# Tuning a minibinder against a MarR family regulator

A tryptophan, its broad indole ring set among hydrophobic helical residues, marks the binding site on this target, a MarR family transcriptional regulator from Acidobacteriaceae. Facing it is a two-helix minibinder of 67 residues. All structures and outcomes here are computed predictions, with no experiment to confirm them.

Target sequence: MIAEVLGLNKTDLAGVDFLYSQDGTCTAGELSRATGLTSGSTTALIDRLEKAGYAVREDDPTDRRRQIVRLSDKAHARCEAVYEPIRKEMFKLWSNYNASELELIVRFLTEGVKLHGTGLERLRSTRFDSVARKAQSSPKARKRP

Starting binder: MTLEQNEAKMEAYEKKAEKAKEELKKYANKDKEKYYDALFELAKTAGNANAKRIEYLDDRIEELENN

Folding the sequences together gives this model.
């Protein structure tokens, strides 16, 4: 798990990942929206990242009530160490495909992201008894306290 | 996690995927490195969305087993 490699919980990892995807900086408001956290929970997340040495706060020179959150050099280097080898291998793989094939891959990935709502709506309407019977055939997931 | 919390996370992944798709269109046949960067972001987003779906389903199965 990437969270374990970075020594972070899942929420903190989501914050670091968003910062990394934004070239290392964002506002506290952007971070709140990206993580789905309340403003209070976002402040707590930023506090934890700062104490761990993963982020620093900076004042916005145009609005003193607005905070800029920046990924530390240490955190950026750790993200690079995790992601850069993966990026390089993926670029090698994709270099073997022509433009038409890459367009198919893009469509597959994009459509896969969108399937979430349809699948969950069916589960909301599905009787749980049929799901429980199938789940009983998977021994680890079926052990009970 | 609640269904509402899961839906909010999925909407965020959909927005990230659409942004990556816009970048892919922008750089198609123009800048191969930036095209691959956008494709990597899309692939990562799809993987994260799938992992979150699995977490949600595991939670629902656990609820059934505890009833």
């Amino acid at each position: 798990m990437i969270a374990e490699v970075l020594g972070l919980n899942k929420t903190d990892l989501a914050g670091v990942d968003f910062l990394y995807s934004q070239d290392g900086t964002c506002t506290a408001g952007e971070l709140s929206r990206a993580t789905g956290l309340t403003s209070g929970s976002t402040t707590a997340l930023i506090d934890r990242l700062e104490k761990a040495g993963y982020a620093v706060r900076e004042d916005d020179p145009t609005d003193r009530r607005r905070q800029i959150v920046r990924l530390s050099d240490k955190a950026h280097a750790r993200c690079e160490a995790v992601y850069e080898p993966i990026r390089k291998e993926m670029f090698k793989l994709w270099s073997n495909y022509n433009a038409s094939e890459l367009e198919l891959i893009v469509r597959f990935l994009t459509e896969g992201v969108k399937l979430h709502g349809t699948g969950l709506e069916r589960l909301r309407s599905t009787r749980f008894d049929s799901v429980a019977r199938k789940a009983q055939s998977s021994p680890k997931a079926r052990k009970r306290p | 996690m609640t269904l509402e919390q899961n839906e909010a996370k999925m909407e965020a992944y959909e927005k990230k995927a659409e942004k990556a798709k816009e970048e892919l269109k922008k750089y198609a046949n123009k800048d191969k490195e930036k095209y691959y960067d956008a494709l990597f972001e899309l692939a990562k987003t799809a993987g994260n969305a799938n992992a979150k779906r699995i977490e949600y389903l595991d939670d629902r199965i656990e609820e059934l087993e505890n009833n």

That tryptophan, target Trp94, meets binder Tyr36, Leu39, Phe40 and Ala43. Each variant alters the current lead, initially the starting binder, and is compared with it.

1. p.Ala17Phe + p.Glu33Leu + p.Arg53Asn. Binder Ala17 touches target Val113, Glu33 grazes target Phe91, and Arg53 hydrogen-bonds to the target backbone at Gly112 and Val113. The variant is predicted to bind worse and is dropped. No reliable pose emerges, so the cause stays unclear.

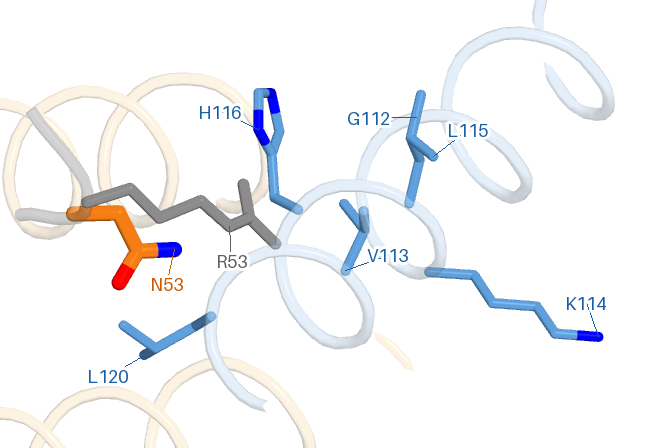
p.Arg53Asn near target Gly112, Val113 and His116, with the old side chain gray, the new orange and target residues blue. Throughout, dashed lines are the polar contacts of just the one model drawn; the text goes by what most predictions agree on, which may be fewer bonds.

2. p.Thr2Asn. Binder Thr2, in the opening loop, has no lasting target contact. Predicted binding is about the same, and the lead stays. Asparagine finds no partner either, though salt bridges to target Asp17 and Lys10 disappear elsewhere.

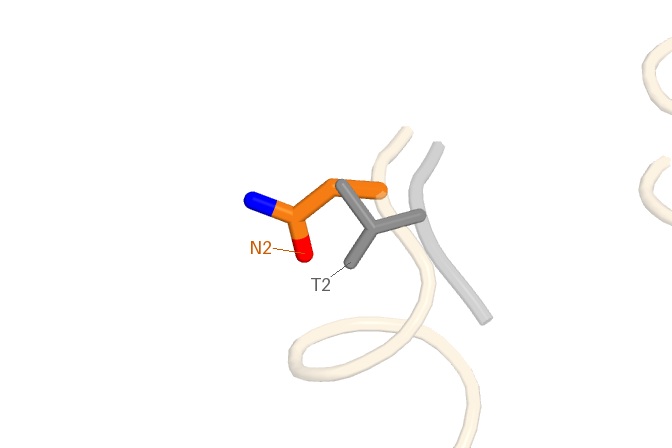
p.Thr2Asn, with no target residue close enough to draw.

3. p.Leu3His + p.Leu64Ile + p.Glu65Pro. Near the binder's ends, Leu3 meets target Arg124, Leu64 meets target Phe128, and Glu65 lacks a steady partner. The variant performs comparably in silico and is not kept. In an altered pose, histidine hydrogen-bonds to Arg124 and isoleucine retains Phe128, perhaps an even trade.

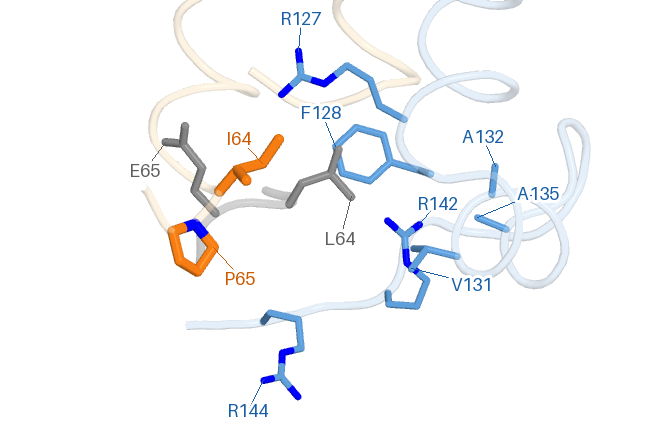
p.Leu64Ile + p.Glu65Pro near target Arg127, Phe128 and Val131.

4. p.Tyr36Leu + p.Leu39Phe + p.Ile61Phe. Binder Tyr36 and Leu39 rest against target Trp94, while Ile61 makes no regular contact. This is a far poorer predicted binder and is discarded. It cannot be placed confidently; disturbed packing around Trp94 is one possible cause.

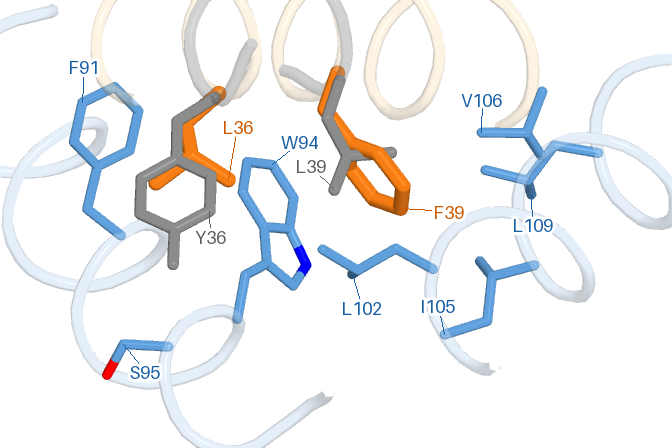
p.Tyr36Leu + p.Leu39Phe near target Phe91 and Trp94.

5. p.Lys19Thr + p.Asp37Trp + p.Lys44Asn. Binder Lys19 brushes target Gln22, while Asp37 and Lys44 form salt bridges with target Arg87 and Asp17, respectively. The set is expected to reduce affinity sharply, so the lead stands. Removing the charge pairs may matter, but there is no trustworthy pose to check.

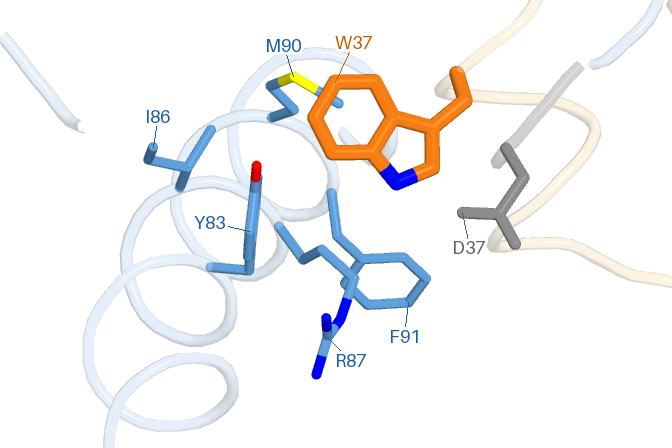
p.Asp37Trp near target Tyr83, Arg87 and Phe91.

6. p.Met10Arg. Met10, on the binder's first helix, lies against target His116. Predicted binding hardly moves, and methionine stays. Arginine contacts target Gly117 instead, and gains and losses elsewhere may cancel.

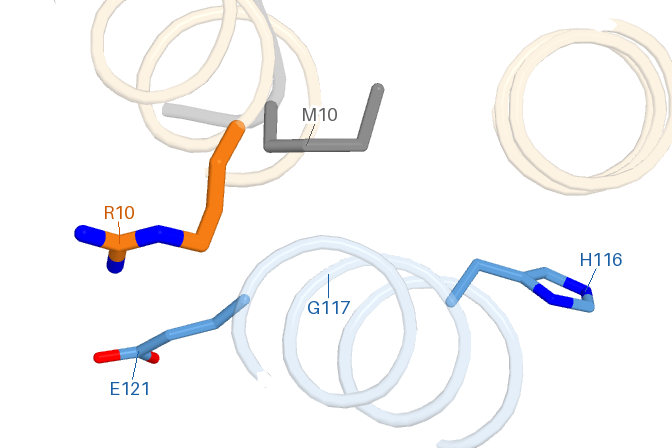
p.Met10Arg beside target His116, Gly117 and Glu121.

7. p.Lys9Trp. Lys9, on the same helix, only skims target Thr35. The variant is predicted to bind far better and becomes the current lead. Tryptophan lies against target Asp17, Phe18 and Ala34 and hydrogen-bonds to the Ala34 backbone. The binder resettles, bringing its Gln5 onto target Ala34 and Thr35. Covering this patch with a large ring probably outweighs the salt bridges lost elsewhere.

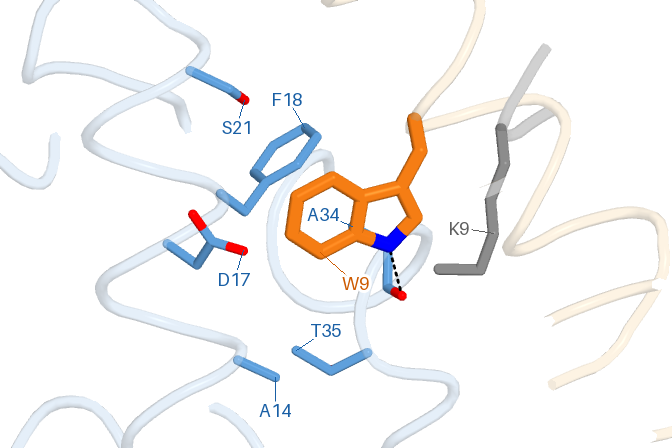
p.Lys9Trp among target Asp17, Phe18, Ala34 and Thr35.

8. p.Lys44Phe. Binder Lys44 now hydrogen-bonds to target Tyr20, pairs with Glu80 and leans on Tyr83. The change is predicted to impair binding and is rejected. Phenylalanine keeps only Tyr83, suggesting that this spot rewards a polar tip on a long carbon chain.

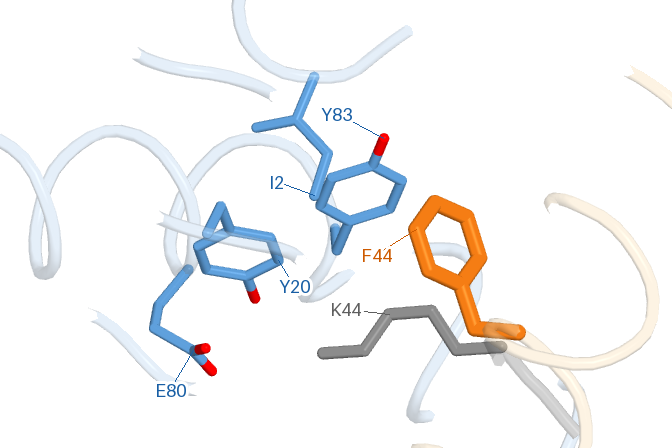
p.Lys44Phe near target Tyr20, Glu80 and Tyr83.

9. p.Tyr36Met. Binder Tyr36 contacts target Phe91 and Trp94 and hydrogen-bonds to the backbone of Trp94 and Ser95. Expected affinity is essentially unchanged, and the lead stays. Methionine keeps both aromatic neighbours without the hydrogen bonds, so packing seems to be the main job here.

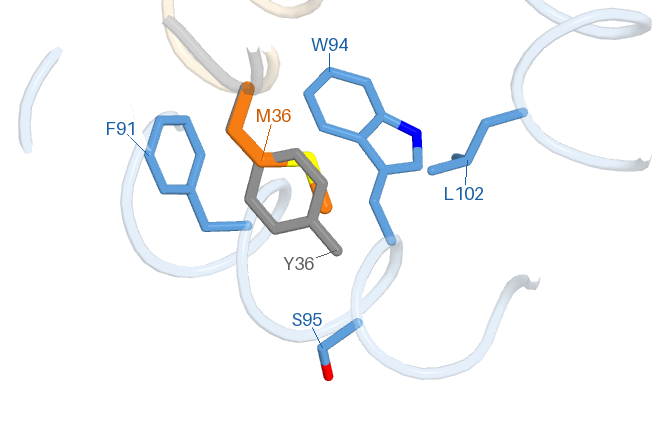
p.Tyr36Met beside target Phe91, Trp94 and Ser95.

10. p.Leu42Gln. Leu42, on the binder's second helix, nestles against target Val106 and Leu109. The variant underperforms heavily in silico and is dropped. Glutamine loses Leu109 and the binder moves, probably because an amide suits this oily surface poorly.

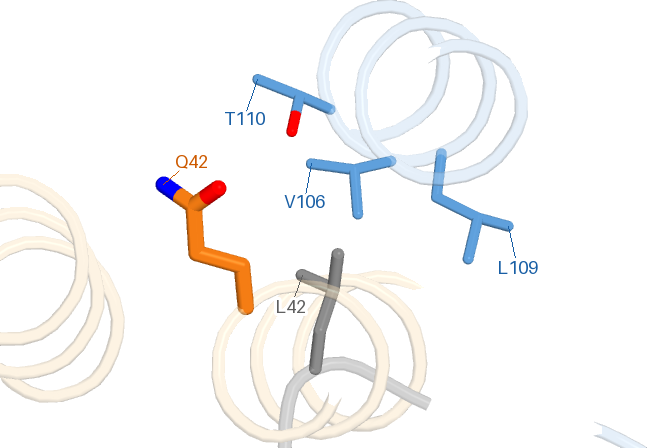
p.Leu42Gln near target Val106, Leu109 and Thr110.

11. p.Lys16Met + p.Tyr35Phe + p.Ala43Ile. Binder Lys16 bonds to the target's Tyr20 backbone and pairs with its Asp23; Tyr35 touches target Leu102, and Ala43 target Trp94. Predicted binding is much worse, so none is kept. Methionine loses the polar bonds, phenylalanine retains Leu102, and isoleucine adds target Met90 and Leu109. Lost charge or crowding could be responsible.

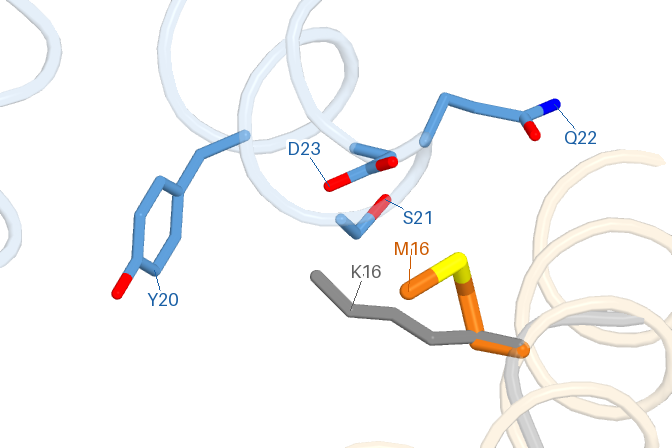
p.Lys16Met near target Tyr20, Gln22 and Asp23.

12. p.Tyr35Arg. Binder Tyr35 sits against target Leu102. The result is a poorer predicted binder, and tyrosine stays. Arginine scarcely reaches the leucine, which likely prefers a ring to a charged group.

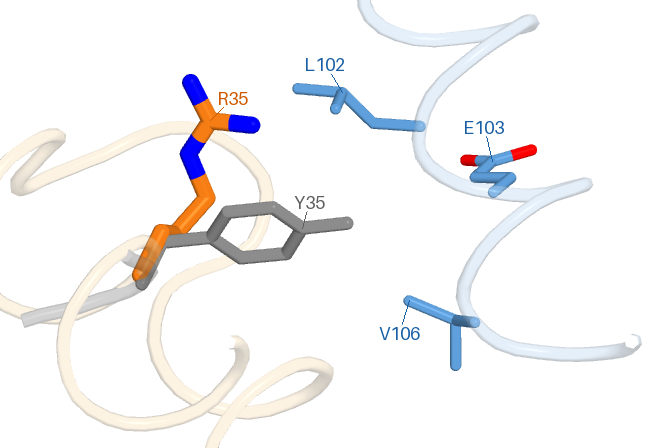
p.Tyr35Arg beside target Leu102, Glu103 and Val106.

13. p.Ala46Lys. Binder Ala46 touches target Leu109. The change is expected to reduce affinity greatly and is discarded. Lysine also reaches target Thr110, but the binder is displaced, losing contacts with target Val113 and Lys114. A charge beside hydrophobic Leu109 is plausibly costly.

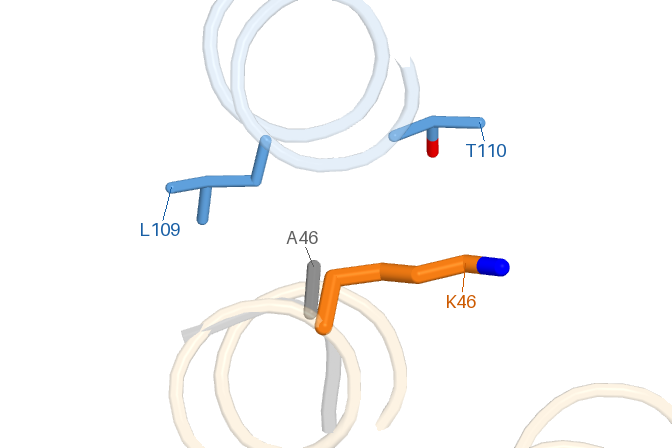
p.Ala46Lys near target Leu109 and Thr110, with the old binder laid onto the new pose.

14. p.Gln5Phe + p.Leu39Val + p.Asn48Trp. Binder Gln5 hydrogen-bonds to the target backbone at Ala34 and Thr35, Leu39 meets target Trp94, and Asn48 bonds to target Tyr83. The variant is predicted to bind far worse, and the lead holds. Valine keeps Trp94 and tryptophan adds target Tyr20 and Ser21, but phenylalanine cannot make glutamine's hydrogen bonds. That loss may contribute, though it is not isolated.

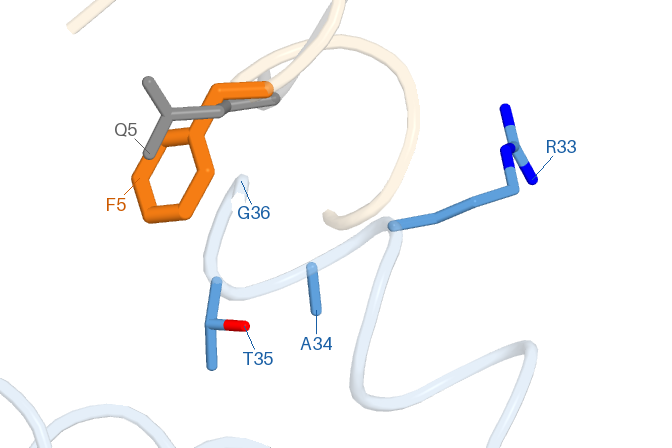
p.Gln5Phe near target Ala34, Thr35 and Gly36.

15. p.Tyr35Phe + p.Asp37Tyr + p.Tyr56Phe. Binder Tyr35 touches target Leu102, Asp37 pairs with target Arg87, and Tyr56 meets target Leu120. The combination underperforms in silico and is set aside. The phenylalanines contact target Leu102 and Leu123, while the new tyrosine trades the salt bridge for hydrogen bonds to target Tyr20 and Glu80, possibly a poor exchange.

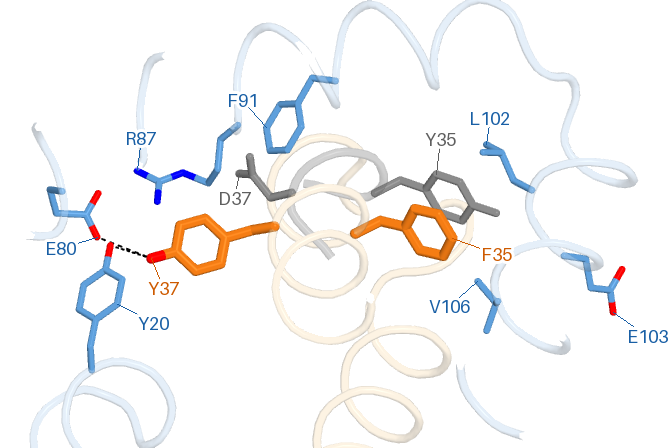
p.Tyr35Phe + p.Asp37Tyr near target Tyr20, Glu80, Arg87 and Leu102.

16. p.Glu4Ile + p.Tyr36Met + p.Leu39Phe. Binder Glu4 forms a salt bridge with target Arg33, while binder Tyr36 and Leu39 adjoin target Trp94. Together the changes are predicted to impair binding and are dropped. Isoleucine nearly loses Arg33, while phenylalanine adds target Leu102, Ile105 and Val106. Since p.Tyr36Met alone is neutral, suspicion falls on the missing charge or the bulkier ring.

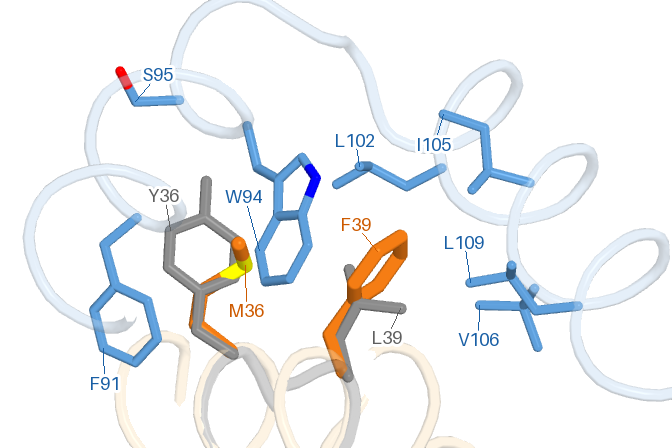
p.Tyr36Met + p.Leu39Phe near target Phe91, Trp94 and Ile105.

17. p.Thr2Asn + p.Met10Tyr + p.Ala46Tyr. Binder Thr2 has no steady partner, Met10 touches target His116, and Ala46 touches target Leu109. This is a better predicted binder and becomes the current lead. Binder Tyr10 spans target Val113, His116, Gly117 and Leu120, while binder Tyr46 covers target Phe108, Leu109, Gly112 and Val113. The glycines probably leave room for flat rings. Asparagine remains unengaged, so the tyrosines likely supply the gain, though their shares are unknown.

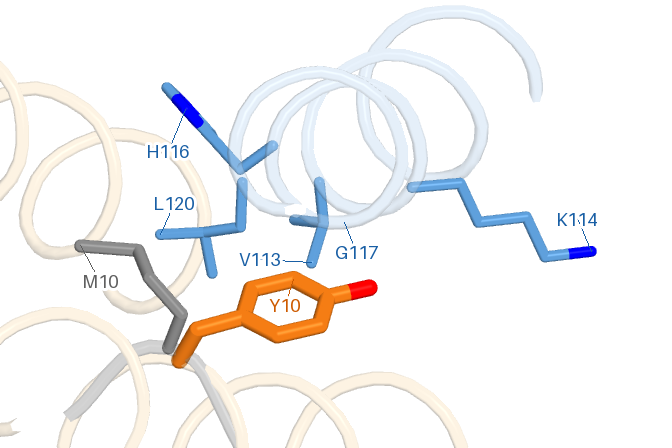
p.Met10Tyr beside target Val113, His116, Gly117 and Leu120.

18. p.Ala17Met. Ala17, on the binder's first helix, rests on target Val113. The variant is predicted to bind much worse, and alanine stays. Methionine also reaches target Thr110 and Lys114, but the binder moves and its Gln5 loses target Ala34. The longer side chain may act as a wedge.

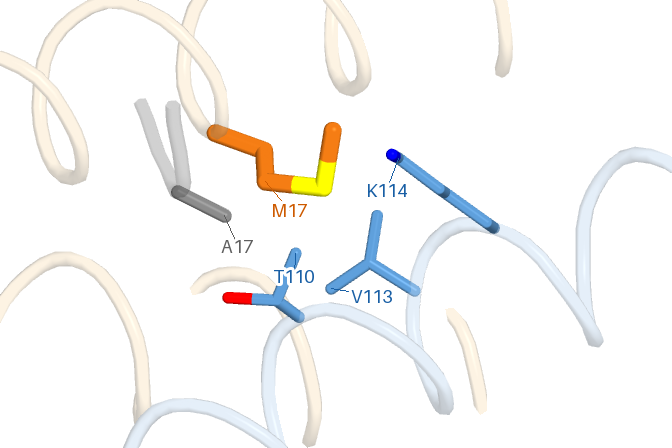
p.Ala17Met near target Thr110, Val113 and Lys114.

The best design is variant 17, carrying p.Thr2Asn + p.Lys9Trp + p.Met10Tyr + p.Ala46Tyr. It has a confidently modelled interface and is predicted to bind far better than the start.

Final binder: MNLEQNEAWYEAYEKKAEKAKEELKKYANKDKEKYYDALFELAKTYGNANAKRIEYLDDRIEELENN

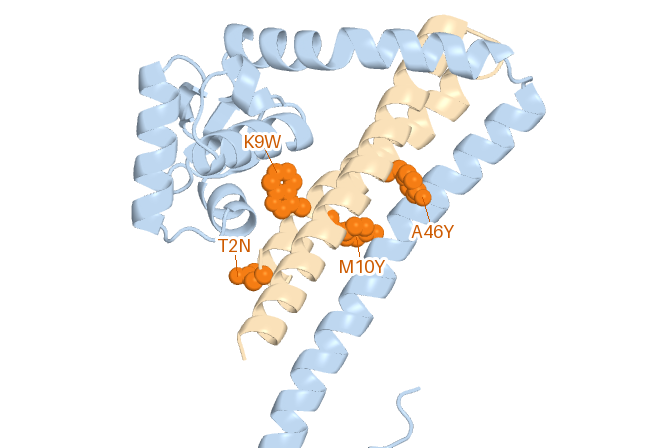
The final complex, with the target pale blue, the binder pale orange and side chains that differ from the start as orange spheres.

What does this target want? The predictions favor aromatic rings on underused surface, most clearly tryptophan at binder position 9 against target Phe18 and Ala34. Tyrosines at 10 and 46, tested together, suit the stretch around target Gly112 and Gly117.

They also favor keeping the binder's hydrophobic centre: Tyr36 (or methionine), Leu39, Phe40 and Ala43 around target Trp94, Tyr35 on target Leu102, and Leu42 on target Val106 and Leu109. Among polar binder residues, Lys44 has direct support, while the evidence for Gln5, Lys16 and Asp37 comes only from combined changes.

The predictions disfavor arginine at binder position 35, glutamine at 42, phenylalanine at 44, lysine at 46 and bulk at 17. Added size appears to help only where the target has room for it and the chemistry matches.